Engineer: The target is a VapC family toxin of a type II toxin-antitoxin system from Burkholderiales.

Target sequence: MNKKAAKTAGVLPASSVPASSTPALNVVDSCGWLEYLAGGKNASFFEAALLDTAHLIVPSLCIYEVGKHMIRHSGMAAAEEVLQFMRQGRIVALTDEQLLQAAQTSHAHQLAMADAIIWQTAQILHARLLTQDAGLKDMPAVQYTVKT

Starting minibinder: QLYRKRTPKQQKVYDLYFRQKAEIRKLRKRWVELGGDSDSEEADELFKQMAYLNIDNYDKLMKKVREEEAAE

The predicted pose of the binder on its target:
């Protein structure tokens, strides 16, 4: 019985997740990770989700966005430390069909590419998305706090 | 009465955590004064220090959570 799912990339088949019996899962978007790392005023809004690692989903695109920020400002060694920090959650990448779904979402809701992919990852896994990005505030299953 | 104060070991972890939170707040105040993500060398060094301290504080909290779960 060899399952294709998730061995190499952390991809989850959407149809295999039983929505109503699953404990609440959380996605923190890239701005939330950076708010926590910078000790911002909203860091406490994200902290509970980050501590609950058994229910923390990390979209692979968040690694790119947070990593890019770390490389620019702090260098590759710091980016690698932050990656190890992010690895405490479950890293998930979308399939090709799920990425196409994210592209449709981006078009329909006028979301930036990264926001659409991160939100789509949360939707496929029936997770809440925690964010301070106003562009996502009106999307379903989003818990929004105002960036200060 | 089942209320208990923190053990000396637990209190040491909280003391370290809050001491580092205070340091992070000082660094952040300076970082904001320099324009935050301004790409200045000094601002970038402050952000790196804050990030490392926040990761270290997270590890302290996770260690405390695991120790409390194991003590039950």
């Amino acid at each position: 019985m060899n399952k294709k799912a998730a061995k190499t990339a952390g991809v989850l088949p959407a149809s295999s997740v039983p929505a109503s019996s699953t404990p609440a899962l959380n996605v923190v978007d890239s701005c939330g990770w950076l708010e926590y790392l910078a000790g911002g005023k909203n860091a406490s809004f994200f902290e509970a989700a980050l501590l609950d690692t058994a229910h923390l989903i990390v979209p692979s695109l968040c690694i790119y966005e947070v990593g890019k920020h770390m490389i620019r400002h702090s260098g590759m060694a710091a980016a690698e430390e932050v990656l190890q920090f992010m690895r405490q959650g479950r890293i998930v990448a979308l399939t090709d069909e799920q990425l196409l779904q994210a592209a449709q979402t981006s078009h329909a809701h006028q979301l930036a590419m990264a926001d659409a992919i991160i939100w789509q990852t949360a939707q496929i896994l029936h997770a809440r998305l925690l964010t301070q990005d106003a562009g996502l505030k009106d999307m379903p299953a989003v818990q929004y706090t105002v960036k200060t | 009465q089942l209320y208990r104060k923190r053990t000396p070991k637990q209190q040491k972890v909280y003391d370290l955590y809050f001491r580092q939170k205070a340091e992070i707040r000082k660094l952040r105040k300076r970082w904001v004064e320099l324009g935050g993500d301004s790409d200045s060398e000094e601002a970038d060094e402050l952000f790196k220090q804050m990030a490392y301290l926040n990761i270290d504080n997270y590890d302290k909290l996770m260690k405390k959570v695991r120790e409390e779960e194991a003590a039950e």

Analyst: All structures and effects here come from comparing computed models, not from measurement.

Engineer: What does F18→V in the binder's first helix do?

Analyst: It is predicted to improve binding and becomes the incumbent. Neither side chain steadily touches the target, so the effect is probably indirect. Binder F47 gains contact with target L37 and binder I55 with target E81, while binder N54 and I55 stop packing against L37 and binder Y58 loses a hydrogen bond.

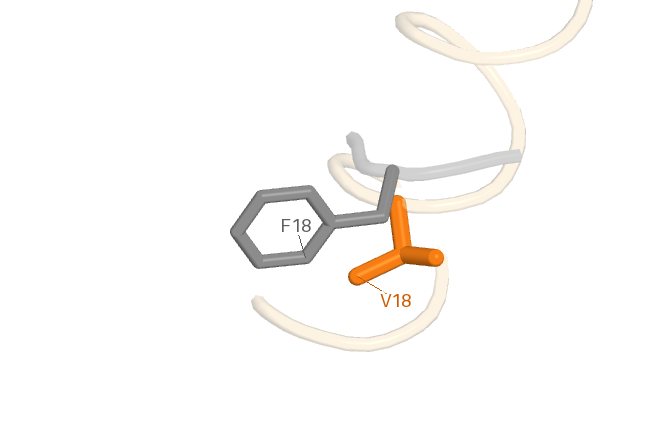
F18→V has no target residue near enough to draw; close-ups show old side chains gray, new ones orange and target residues blue. Throughout, dashed lines are the polar contacts of just the one model drawn; a bond that most other predictions lack is treated as absent in the text.

Engineer: Next is A43→M + D59→V, in the second helix.

Analyst: Predicted affinity falls sharply, and the binder has no reliable placement. A43 had no stable contact, while D59 lay against target L51, near the like charge of target E47. Removing that charge sounds helpful, but either mutation could be responsible for the loss.

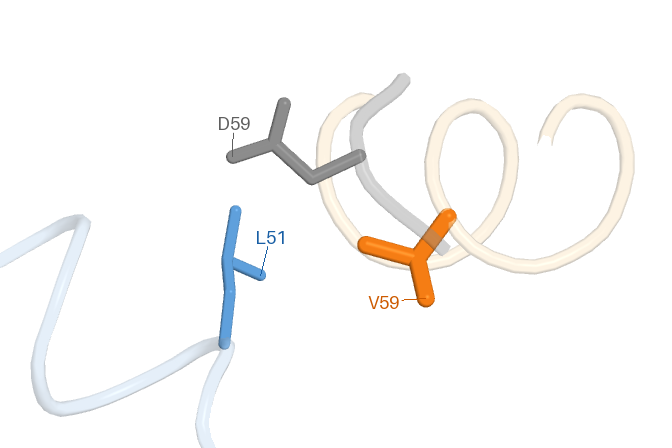
D59→V, overlaid on the earlier pose, with target L51.

Engineer: And F47→M + D59→H?

Analyst: The pair is predicted to impair binding severely, leaving the docking uncertain. Binder F47 sat among target L37, A38, H69 and M70. Flexible methionine may fill that patch less well than a flat ring, though D59 changes too.

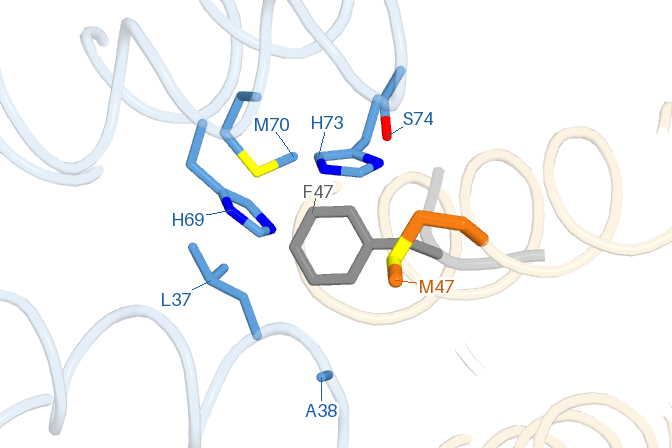
F47→M with target L37, A38, H69, M70, H73 and S74.

Engineer: How does K21→F + D59→E fare?

Analyst: Predicted affinity drops steeply, with no dependable complex. K21, in the binder's first helix, formed a salt bridge with target E47, which phenylalanine cannot do. A longer acid at 59 might also add repulsion there.

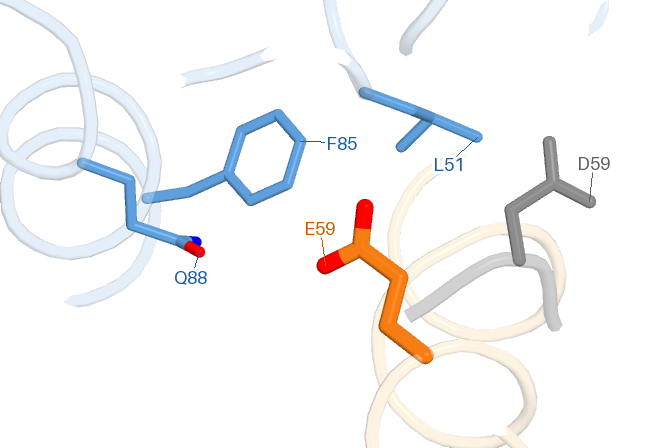
D59→E, overlaid on the earlier pose, with target L51, F85 and Q88.

Engineer: What about S38→E, in the loop between the binder's helices?

Analyst: Predicted affinity falls. The serine only grazed target H73, and glutamate finds no lasting partner. So small a contact change explains little; perhaps another acid between binder D37 and D39 unsettles the loop.

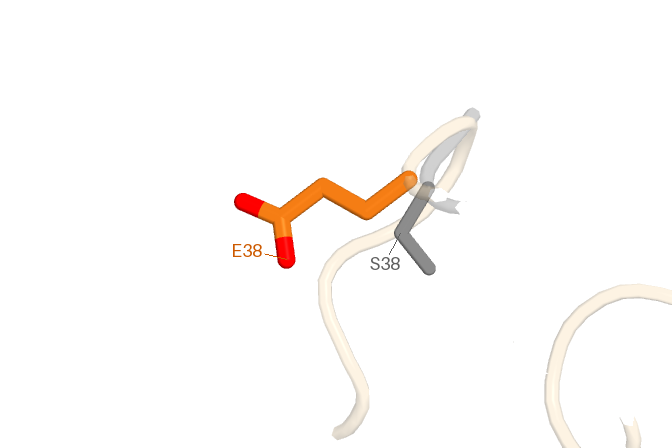
S38→E, with no target residue near enough to draw.

Engineer: This round has N54→Y, in the second helix.

Analyst: It is predicted to impair binding drastically, and the model cannot settle on a pose. The asparagine hydrogen-bonded to the backbone of target Y36 and L37. A bulky ring probably cannot fit there or replace the amide's bonds. With just one mutation, the loss belongs to this position.

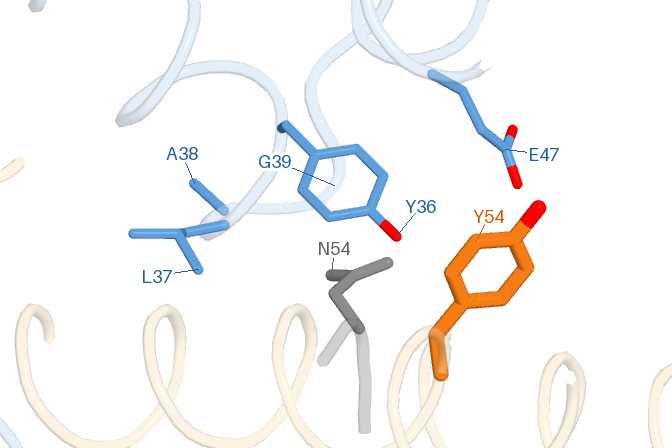
N54→Y, overlaid on the earlier pose, with target Y36, L37, A38, G39 and E47.

Engineer: What happens with M50→K + D59→Q?

Analyst: Predicted affinity plunges, and no trustworthy arrangement emerges. Binder M50 rested on target A38, a nonpolar contact that may tolerate a charge poorly. Glutamine also removes the acid at 59, so the cause is unresolved.

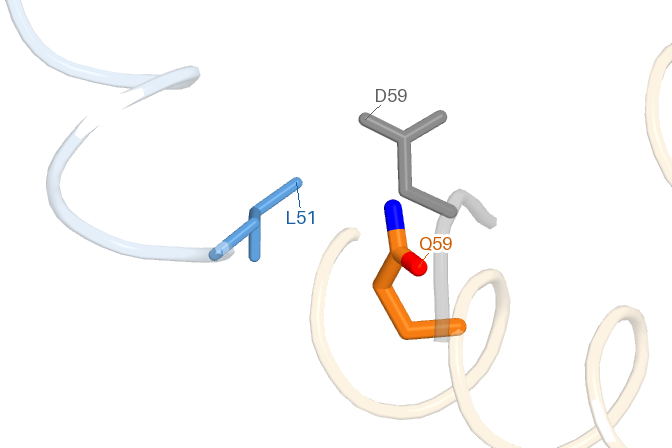
D59→Q, overlaid on the earlier pose, with target L51.

Engineer: And R28→Q + K48→R, one in each helix?

Analyst: They are predicted to impair binding greatly, with placement unclear. Binder R28 hydrogen-bonded to the backbone of target A38 and lay across the G39–G40 loop, which glutamine may be too short to do. Binder K48 leaned on target S74 and A78, where arginine's head would take more room.

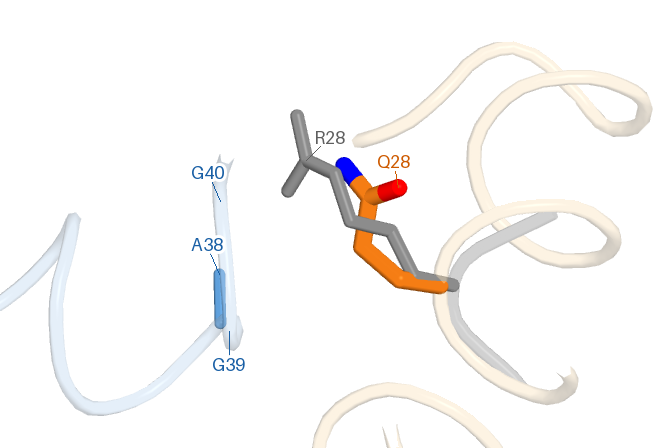
R28→Q with target A38, G39 and G40.

Engineer: What about R28→K + K48→E?

Analyst: Again predicted affinity falls far, without a credible pose. Lysine keeps the charge at 28 but lacks arginine's flat, hydrogen-bonding head. Glutamate shortens the side chain facing target S74 and A78 and reverses its charge. Either could matter.

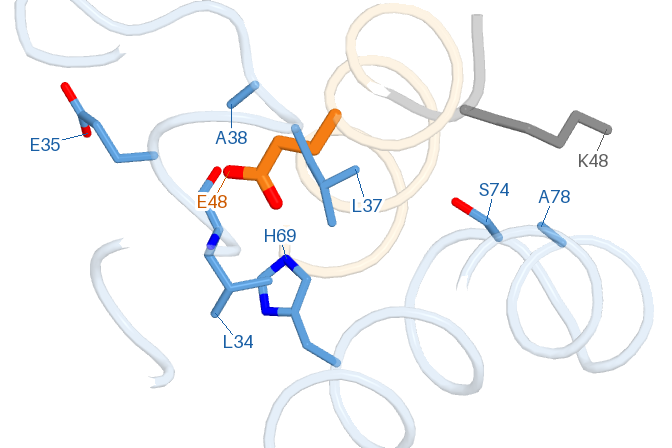
K48→E, overlaid on the earlier pose, with target L34, E35, L37, A38, H69, S74 and A78.

Engineer: Then R28→T + D59→T?

Analyst: These are predicted to impair binding heavily, and the complex is poorly defined. Threonine probably cannot reach the target backbone that R28 bonded to, and it removes the acid beside target L51. It also tends to disfavor helices.

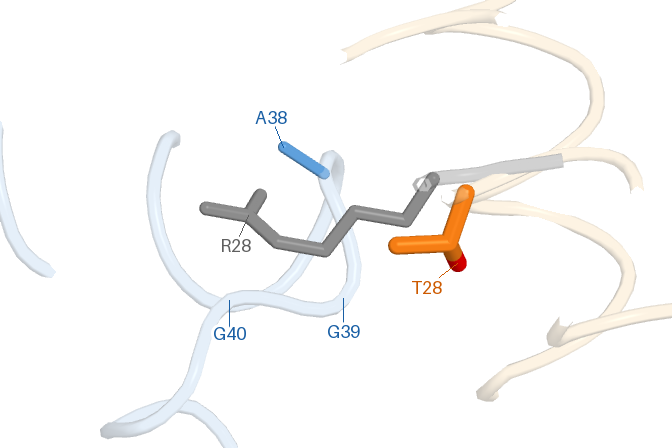
R28→T with target A38, G39 and G40.

Engineer: How about D44→E + A51→I, in the second helix?

Analyst: Predicted affinity falls dramatically, with no secure docking. Binder D44 hydrogen-bonded to target H73, and binder A51 sat tight against target L37. Both replacements are longer, so they might overshoot the histidine or crowd the leucine.

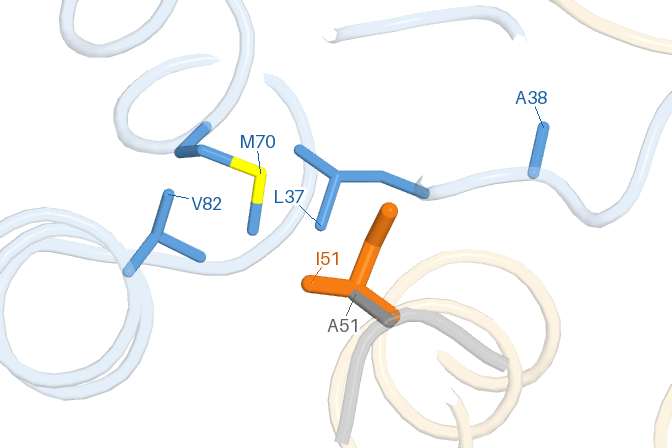
A51→I, overlaid on the earlier pose, with target L37, A38, M70 and V82.

Engineer: And D37→R + I55→L?

Analyst: The combination is predicted to impair binding badly, leaving the pose undetermined. The binder's loop residue D37 hydrogen-bonded to target H69, and arginine changes both charge and reach. Binder I55 contacted target E81 and F85, where leucine's different branching may fit poorly.

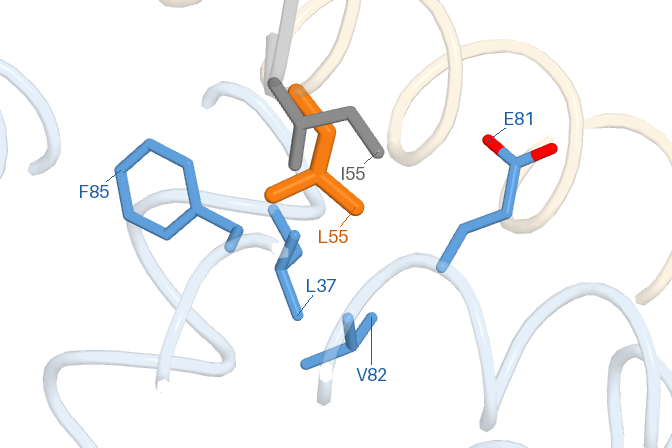
I55→L with target L37, E81, V82 and F85.

Engineer: What does D44→N + A51→V do?

Analyst: Predicted affinity rises greatly, making this the incumbent. Asparagine keeps the hydrogen bond to target H73 without the charge. Valine gives up alanine's backbone hydrogen bond to target L37 but packs against both L37 and M70. As the pose shifts, binder N54 and I55 regain L37 and binder Y58 again bonds to the backbone of target L50, though binder W31, F47 and N54 lose some contacts. Given the earlier glutamate and isoleucine pair, I infer that size matters here, but neither mutation earns sole credit.

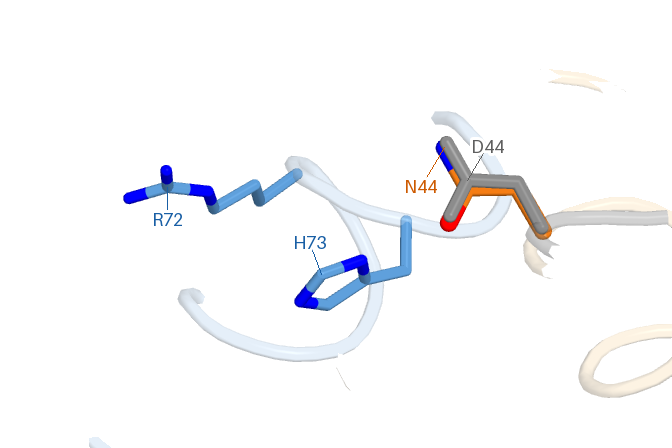
D44→N, with the old binder overlaid on the new pose, beside target R72 and H73.

Engineer: Next is Y17→K + R25→Q, in the first helix.

Analyst: Predicted affinity is essentially unchanged, so the incumbent stays. Lysine turns a marginal contact with target E47 into a salt bridge, and glutamine adds a hydrogen bond to the backbone of target G39. The pose moves, bringing binder M50 onto target A38 but breaking binder D37's bond to target H69. Gains and losses may cancel.

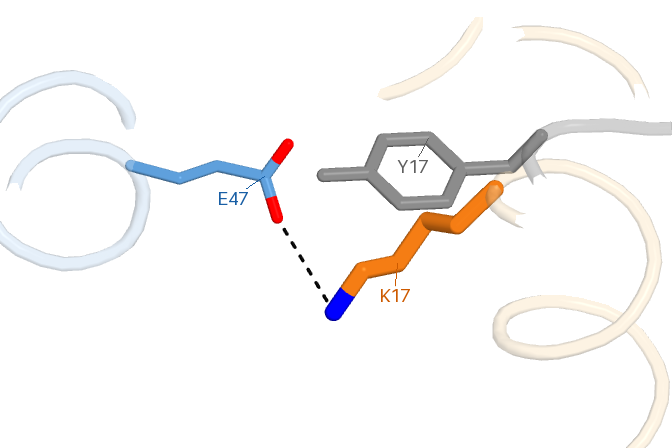
Y17→K, with the old binder overlaid on the new pose, beside target E47.

Engineer: What about Y3→F + M62→I, toward opposite ends of the binder?

Analyst: They are predicted to impair binding substantially. Y3 merely brushed target K4 and T8, while M62 packed against target L51; neither replacement holds a contact. The binder shifts and its L61 leaves target E47. New hydrogen bonds from binder Y17 and N54 apparently do not compensate.

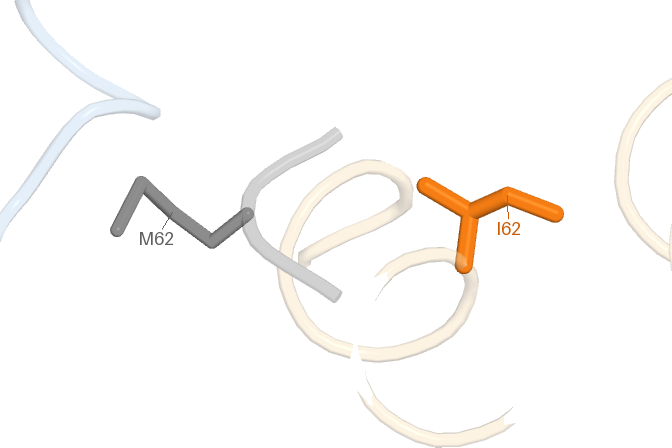
M62→I, with the old binder overlaid on the new pose and no target residue near enough to draw.

Engineer: And K64→R + E68→Y, late in the second helix?

Analyst: Predicted affinity rises, and this becomes the incumbent. K64 was only just touching target V11, and E68 hydrogen-bonded to target S15. Neither new residue has a persistent target partner, so the contacts do not explain the gain.

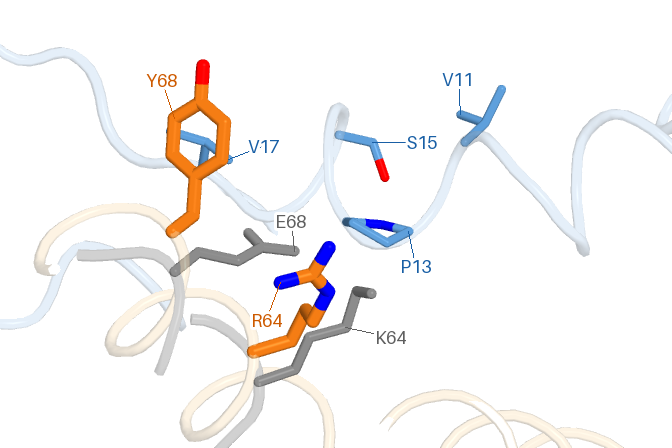
K64→R and E68→Y with target V11, P13, S15 and V17.

Engineer: How does Q10→E + M62→I fare?

Analyst: Predicted affinity falls markedly. Position 10, in the binder's first helix, makes no steady contact either way. Isoleucine again loses target L51, the pose shifts, and binder L61 leaves target E47. The repetition suggests methionine's reach matters, although M62→I never appears alone.

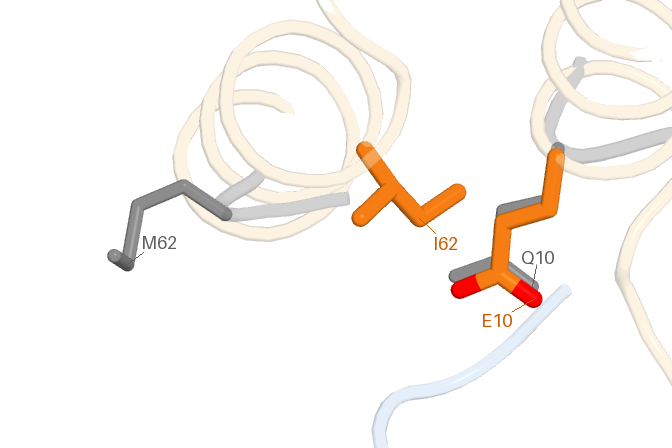
M62→I from the pair with Q10→E, with the old binder overlaid on the new pose and no target residue near enough to draw.

Engineer: What about Y58→S + Y68→E?

Analyst: This is predicted to impair binding. Binder Y58 spanned target Y36, L50, L51, F85 and Q88 and bonded to L50's backbone. Serine manages only a hydrogen bond to Y36 and contact with F85. In the shifted pose, binder Y17 and K21 engage target E47, but binder L61 loses E47 and L51. The missing ring is the likely cost, though undoing the earlier mutation at 68, which makes no steady contact either way, may contribute.

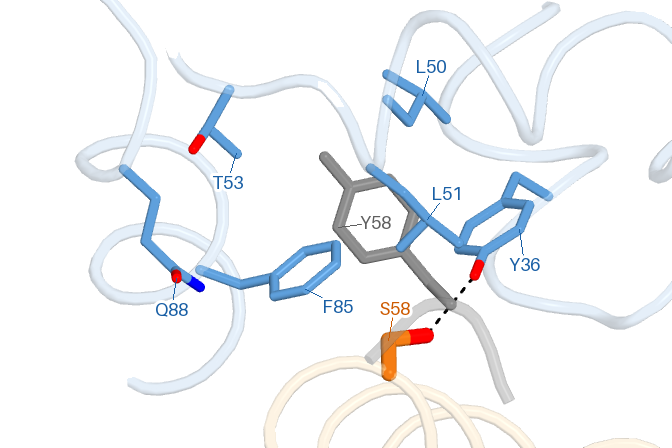
Y58→S with target Y36, L50, L51, T53, F85 and Q88.

Engineer: Which design is best overall?

Analyst: The incumbent carrying F18→V + D44→N + A51→V + K64→R + E68→Y. Its interface is confidently modelled, and its predicted affinity is far above the start's.

Final sequence: QLYRKRTPKQQKVYDLYVRQKAEIRKLRKRWVELGGDSDSEEANELFKQMVYLNIDNYDKLMKRVREYEAAE

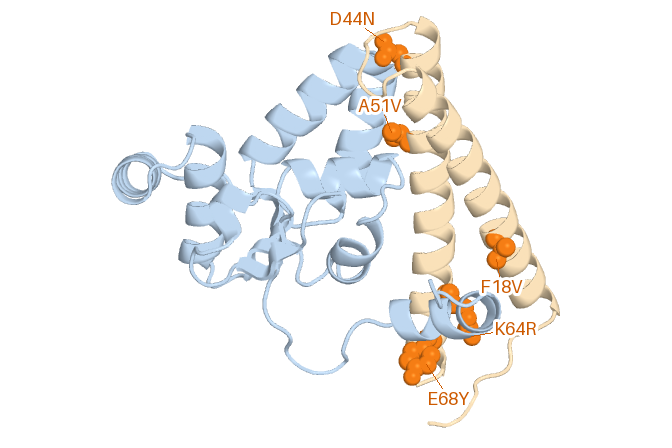
The final complex, with the target pale blue, the binder pale orange and side chains changed from the start as orange spheres.

Engineer: So what does this target want from a binder?

Analyst: The predictions favor a largely nonpolar face on the binder's second helix: aromatic F47 against target A38, H69 and M70, compact V51 against L37 and M70, branched I55 against L37 and F85, and the broad Y58 ring between Y36, L50 and F85. Binder L61 and the long M62 cover target L51, while binder K48 and Y52 flank target A78.

They also favor precisely sized polar groups: binder N54 and R28 bonding to the target's backbone at L37 and A38, and binder D37, D39 and N44 meeting target H69, R72 and H73.

The clearest things to avoid are tyrosine at binder position 54 and glutamate at 38. Replacing R28, K48, Y58, D59 or M62 also lowers predicted affinity in every variant tried, as does lengthening 44 and 51 to glutamate and isoleucine, though all of those results come from paired mutations. Extra polar contacts with target E47 bring no net predicted gain in these variants, so the models favor preserving the close packing first.